Single changes to a minibinder against YjbR

An arginine stands out at the binding site on YjbR, a protein from Actinomycetes: it carries a positive charge on a helix otherwise offering mostly acidic and nonpolar side chains. The binder is an 87-residue helical miniprotein. All structures and binding effects here are model predictions, and experiments might show something different.

Target sequence, possibly one domain of the protein: MTGESDDSDVVDPRIVARIRAICTGFPEVVEQRAWVGDRWRIRAATFAHVLLVSHGAPASYARAIGSDDIAVPVLTFSSAPPEIDALERIGLPFFRPRWSASVLGMVLPDPAAIDWDEVVELLTESYCLRAPCRLAALVDRPGD

Starting binder sequence: MSKEELEKIIEELLKELIKLQEEIARLYKEKNTERLKEIHKNSKEALRVLKRQVMTVDKKDRRELIDMVVLRYRVIKVMKMFIKEVQ

Backbone model:
């Protein structure tokens, strides 16, 4: 390893690249580097945020996961009340960050084990919840 | 919506889930991946419809419909697992 430890403090680039590809496929999405990780926004709303939770930080996420010191990548997204209630009852990999009534988190496993169909579904719904109706109507959703 | 109407909806959803589980088991035994993928896609669409339906019911009456959301989600995950194992 060189003297540069940034790789140990970031989410696997393969995961980020796949999430980026999904998010930028929606209309008018803006990608931004957040204080931790990367986020995708429609207008003023964040609908996806990928970050590494490590060494108890961010504290609100670490508490919600119930994790110890292990570094885990997470994806957060907006969700509707019935999905929030259902996924919270399922438990991990899903968790509720305590700072928001409308956001869920998902602990991501190794890249090869990620259910990308599920991620696409969750992010599509998250985008549509935040986007103006006109833009949401352009997104291919089931039961249109 | 009356409580009786809601109970009928729940009963129909449970019957559908039982039939779905039986079909999934049969298709898994037959290694019919293409049919499993089709049913998986249709079940994800049904899940989206069910989640929207929950929002049309008074908050105090939503518990059983949310239980149906959880059950369908779990069946969908089982289908995904079977598709992966057959491939």
């Amino acid at each position: 390893m060189t003297g540069e430890s940034d790789d140990s403090d970031v989410v696997d680039p393969r995961i980020v690249a796949r999430i980026r590809a999904i998010c930028t496929g929606f209309p008018e999405v803006v990608e931004q580097r957040a204080w931790v990780g990367d986020r995708w926004r429609i207008r003023a709303a964040t609908f996806a945020h990928v970050l590494l939770v490590s060494h108890g930080a961010p504290a609100s996420y670490a508490r919600a996961i119930g994790s110890d010191d292990i570094a885990v990548p997470v994806l957060t997204f907006s969700s509707a009340p019935p999905e929030i209630d259902a996924l919270e009852r399922i438990g991990l990999p899903f968790f509720r960050p305590r700072w928001s009534a409308s956001v869920l988190g998902m602990v991501l496993p190794d890249p090869a084990a990620i259910d990308w169909d599920e991620v696409v579904e969750l992010l599509t719904e998250s985008y549509c919840l935040r986007a103006p109706c006109r833009l949401a109507a352009l997104v291919d959703r089931p039961g249109d | 919506m009356s409580k009786e109407e809601l109970e009928k909806i729940i009963e129909e959803l449970l019957k559908e889930l039982i039939k779905l589980q039986e079909e999934i088991a049969r298709l898994y035994k037959e290694k019919n991946t293409e049919r499993l993928k089709e049913i998986h896609k249709n079940s994800k669409e049904a899940l989206r419809v069910l989640k929207r339906q929950v929002m049309t019911v008074d908050k105090k009456d939503r518990r059983e419909l949310i239980d149906m959301v959880v059950l369908r989600y779990r069946v969908i995950k089982v289908m995904k697992m079977f598709i992966k194992e057959v491939q």

The binder docks through its second and third helices. On helix 2, Val54 and Met55 rest on target Pro82, while Lys51 and Arg48 pair with target Glu83 and Glu121. On helix 3, Ile66, Val69 and Val70 cover target Ala86, and Asp67 pairs with the target's arginine, Arg89. Each candidate makes one change to the baseline, the best design up to that point.

With I66K introduced, the predicted affinity falls. Binder Ile66, on helix 3, packs against target Asp85 and Ala86, whereas the lysine candidate has no reliable docked structure. A possible charge pair with Asp85 apparently cannot make up for losing a branched nonpolar side chain.

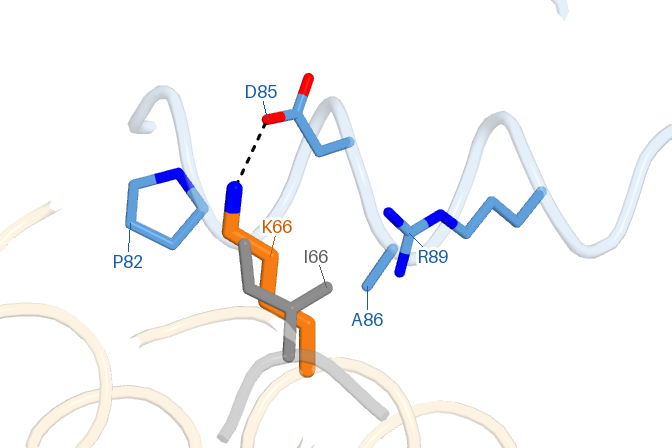
I66K beside target Pro82, Asp85, Ala86 and Arg89, with the old side chain gray, the new one orange and target residues blue. The close-ups each come from a single predicted structure, whose polar contacts are dashed; a bond that most other predictions lack is treated as absent in the text.

As a result of E45Q, computed affinity roughly holds. Binder Glu45, on helix 2, only grazes target Pro142. Glutamine, similar in shape but uncharged, packs against target Gly143 and hydrogen-bonds to its backbone. The new bond brings no clear gain, and the baseline keeps glutamate.

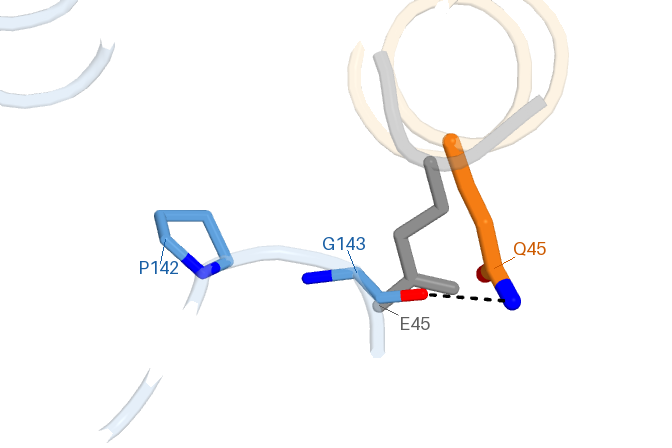
E45Q beside target Pro142 and Gly143.

The predicted affinity of the E7K candidate comes out about even with the baseline. Neither side chain at this helix 1 position makes steady contact with the target, which probably explains why reversing the charge matters so little. Glu7 stays.

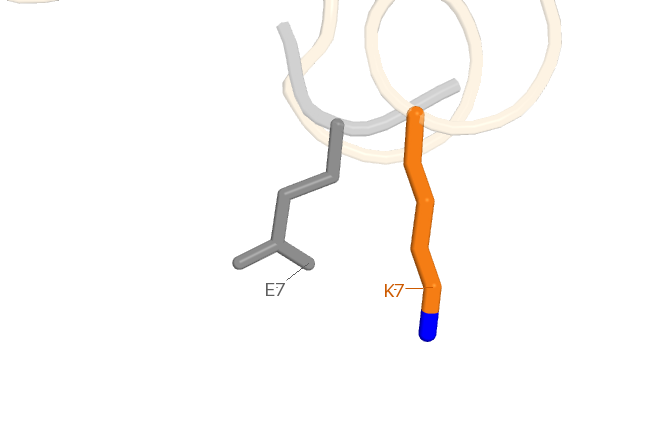
E7K, with no target residue close enough to be drawn.

K51Q seems to diminish modelled affinity. Binder Lys51, on helix 2, packs against target Glu83 and forms a salt bridge with it. Neutral glutamine cannot make that charge pair, and the candidate's placement becomes uncertain, suggesting that the bridge helps seat the helix.

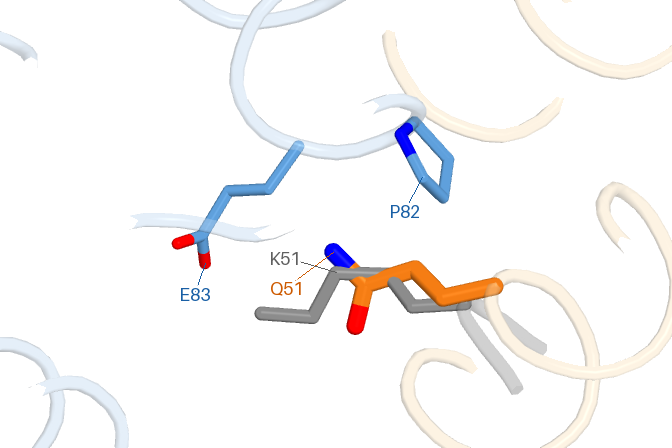
K51Q beside target Pro82 and Glu83.

The change I66R loosens the binder's predicted hold on the target. As with lysine, the isoleucine's packing on target Asp85 and Ala86 gives way to a complex that cannot be modelled with confidence. Both long, positive side chains probably suit the nonpolar alanine poorly and may be repelled by nearby target Arg89.

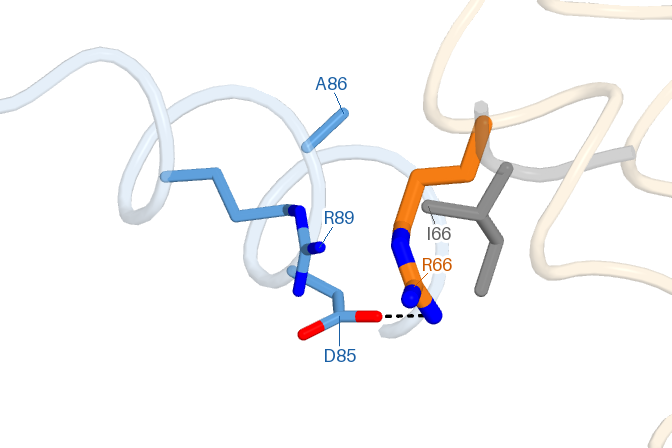
I66R beside target Asp85, Ala86 and Arg89.

R74I is predicted to be strongly unfavorable for binding. Binder Arg74, on helix 3, makes only glancing contact with target Arg89, yet the isoleucine candidate has no dependable binding mode. That slight contact does not explain so large a loss.

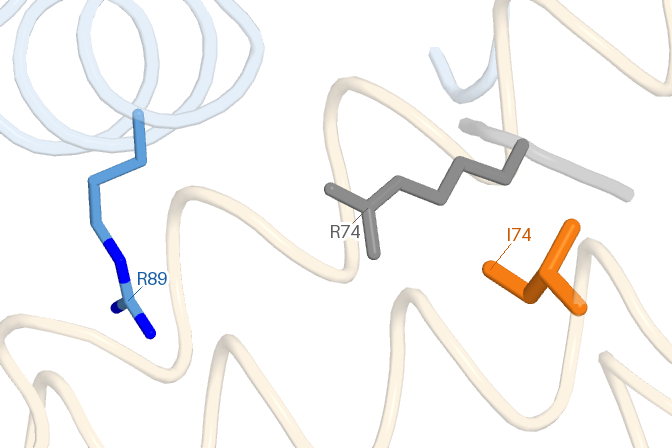
R74I near target Arg89, with the candidate laid onto the earlier design's pose.

With K44R introduced, the predicted affinity rises. Binder Lys44, on helix 2, merely brushes target Asp117, Glu118 and Glu121. Arginine packs against these residues and forms salt bridges with target Asp115 and Glu121. Its longer reach and broad guanidinium group likely let it engage an acidic cluster that lysine only approaches. This candidate becomes the baseline.

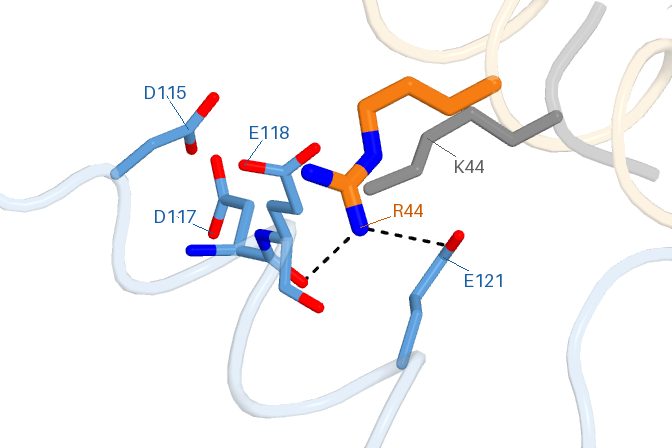
K44R beside target Asp115, Asp117, Glu118 and Glu121.

As a result of M55F, computed affinity decreases. Phenylalanine at this helix 2 position packs on target Ala80 and Pro82, just as methionine does, but elsewhere binder Arg44 loses its salt bridge to target Asp115. The rigid ring may shift the helix where flexible methionine adapts. Met55 is retained.

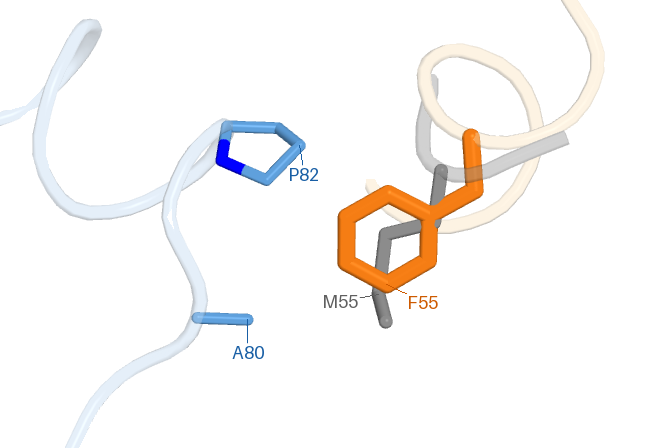
M55F beside target Ala80 and Pro82.

The R63K candidate comes out about level with the baseline in predicted affinity. Binder Arg63, on helix 3, places its positive charge close to target Arg89. Lysine only skims that residue, but it remains positive and adds no attractive contact, which may be why little changes. It is not adopted.

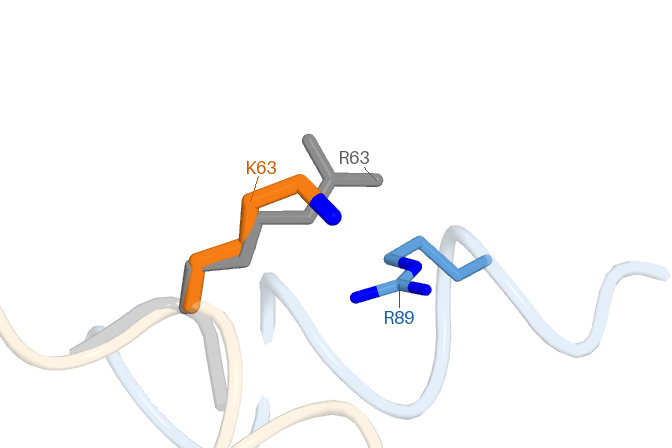
R63K beside target Arg89.

V69D seems to diminish modelled affinity sharply. Binder Val69, on helix 3, packs on target Ala86, and with aspartate no credible complex emerges. Pressing a carboxylate against an alanine methyl group would strip away its water without supplying a partner, a likely reason for the loss.

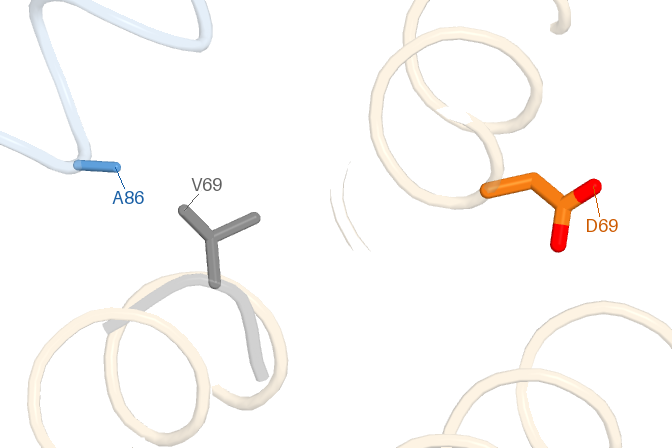
V69D near target Ala86, with the candidate laid onto the earlier design's pose.

The change R48K leaves the predicted hold neither clearly tighter nor looser. In this baseline, binder Arg48 on helix 2 packs on target Pro142 and hydrogen-bonds to its backbone. Lysine instead packs against target Glu121 and forms a salt bridge with it. One set of contacts appears to offset the other, and Arg48 remains.

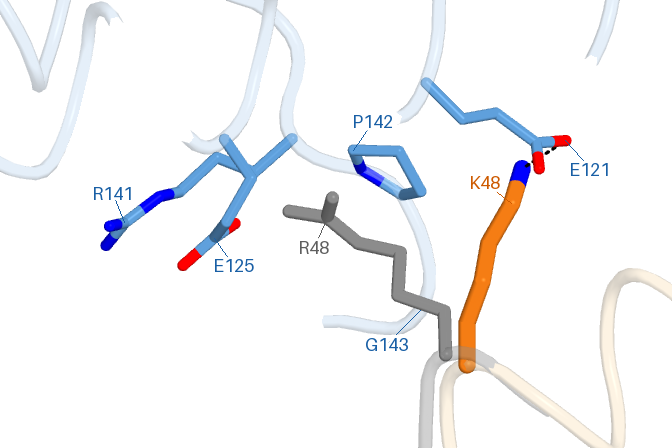
R48K among target Glu121, Glu125, Arg141, Pro142 and Gly143.

K51R is computed to be unfavorable for binding. Arginine keeps both the packing and the salt bridge that binder Lys51 makes with target Glu83, so the contacts do not account for the decline. Taken with the glutamine result, this suggests that the position needs lysine's shape as well as its charge.

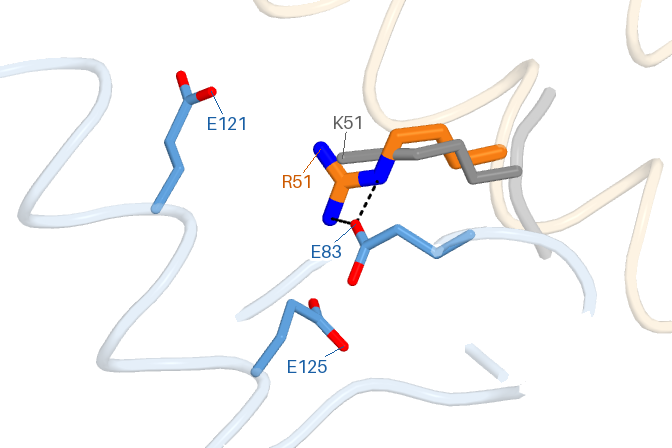
K51R beside target Glu83, Glu121 and Glu125.

With R63S introduced, the predicted affinity rises. Binder Arg63 crowds target Arg89 with a like charge, whereas Ser63 hydrogen-bonds to it through both side chain and backbone. A small polar residue plausibly removes the repulsion and offers the target's arginine oxygen atoms to bind, which lysine's side chain could not do. The baseline now carries K44R+R63S.

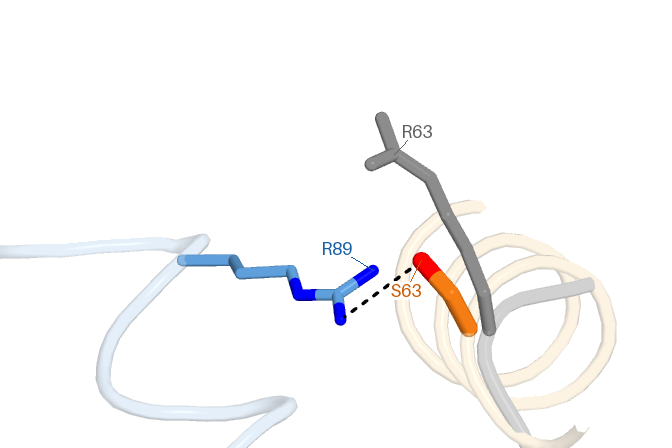
R63S beside target Arg89.

As a result of V54L, computed affinity increases. Like valine, leucine at this helix 2 position packs on target Pro82, but the surrounding contacts rearrange. Binder Met55 gains packing on target Ala80, and binder Arg62 on target Pro82. Meanwhile, binder Ile66 and Val70 lose packing on target Asp85 and Ala86, respectively, and binder Lys80 loses its salt bridge to target Asp117. The larger side chain may settle the binder more snugly around the proline, outweighing those losses. V54L joins the baseline.

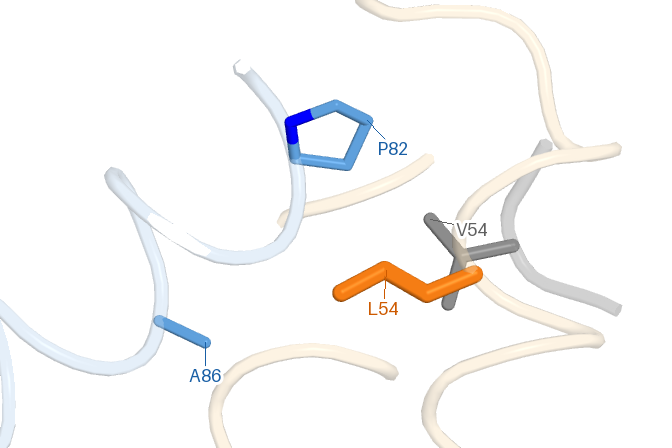
V54L beside target Pro82 and Ala86.

The predicted affinity of the E45R candidate comes out far behind the baseline. Binder Glu45 now makes only a passing contact with target Gly143, and with arginine the docking is no longer trustworthy. Because glutamine was tolerated earlier, loss of the negative charge alone is an unlikely cause; added bulk or positive charge may be responsible.

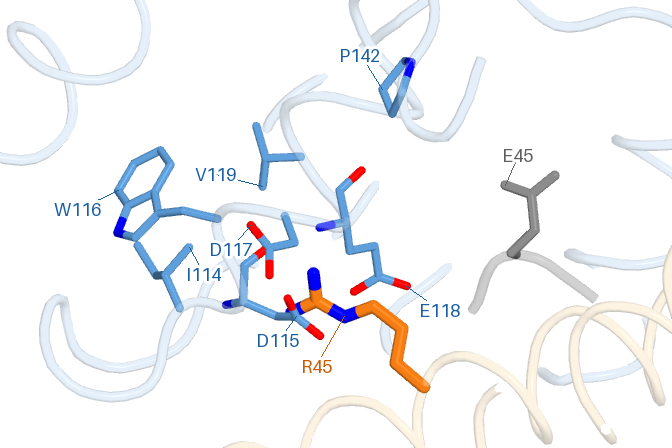
E45R with target residues including Asp115, Asp117, Glu118 and Pro142.

E45L seems to diminish modelled affinity greatly. Leucine likewise replaces the faint contact with target Gly143 and leaves the binder's placement unresolved. The position may need a polar side chain about the size of glutamate or glutamine, although its sparse contacts do not explain such sensitivity.

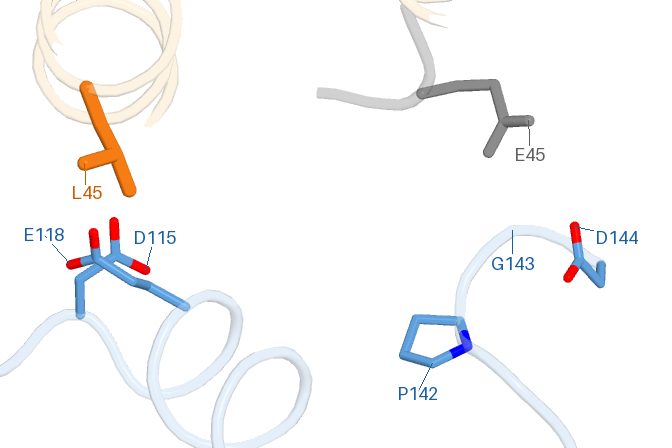
E45L with target Asp115, Glu118, Pro142, Gly143 and Asp144.

The change T33L leaves the binder's predicted hold about the same. The position lies on helix 2, but neither threonine nor leucine touches the target consistently, so the added nonpolar surface presumably has nothing there to pack against. Thr33 is kept.

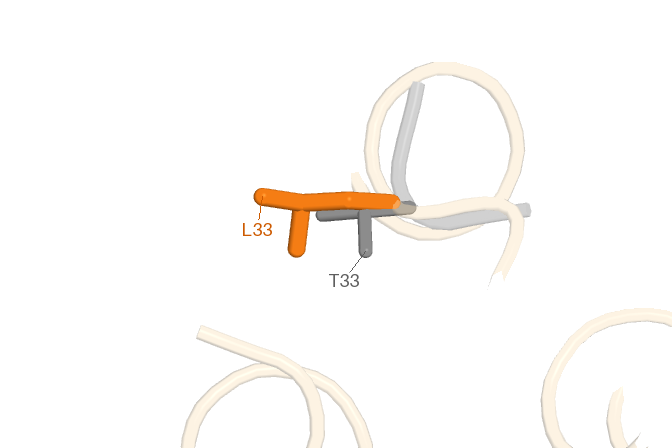
T33L, with no target residue close enough to be drawn.

S63L is predicted to be unfavorable for binding. Binder Ser63 hydrogen-bonds to target Arg89, while leucine hardly reaches it and makes no such bonds. Leucine is also uncharged, so serine's advantage probably involves its hydrogen bonding and small size, beyond simply removing a positive charge. Ser63 stays.

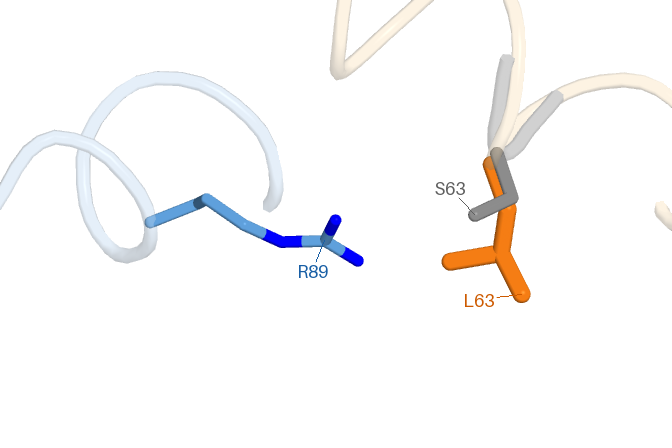
S63L beside target Arg89.

The best design overall is K44R+V54L+R63S. Its predicted binding is far better than that of the starting design, and its interface is modelled with confidence.

Final binder sequence: MSKEELEKIIEELLKELIKLQEEIARLYKEKNTERLKEIHKNSREALRVLKRQLMTVDKKDRSELIDMVVLRYRVIKVMKMFIKEVQ

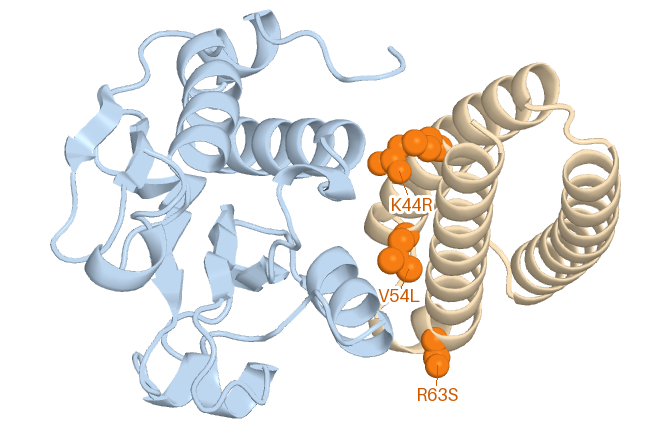
The final complex, with the target pale blue, the binder pale orange and the side chains that differ from the start as orange spheres.

The predictions favor a binder that covers the target's nonpolar patch and complements the charges around it. Binder Leu54 and Met55 suit target Pro82, while Ile66 and Val69 suit target Ala86. Along the acidic surface, the preferred side chains are arginine at binder position 44, reaching target Asp115 and Glu121, and lysine at 51, facing target Glu83. Either arginine or lysine serves at 48. Target Arg89 is best met by a small hydrogen-bonding residue, binder Ser63, alongside the salt bridge from binder Asp67. Binder Tyr73, against target Ile90, Phe94 and Glu118, and binder Lys77, paired with target Asp115 and Glu118, also persist in the interface, though neither is tested by a change.

The predictions argue against positive charge at binder position 66, aspartate at 69, phenylalanine at 55, and glutamine or arginine at 51; at 63, long basic or nonpolar side chains trail serine. Light contact is no guarantee that a position is free to vary: arginine or leucine at 45 and isoleucine at 74 carry large computed penalties, so these positions are best left as Glu45 and Arg74, with glutamine an apparent alternative at 45.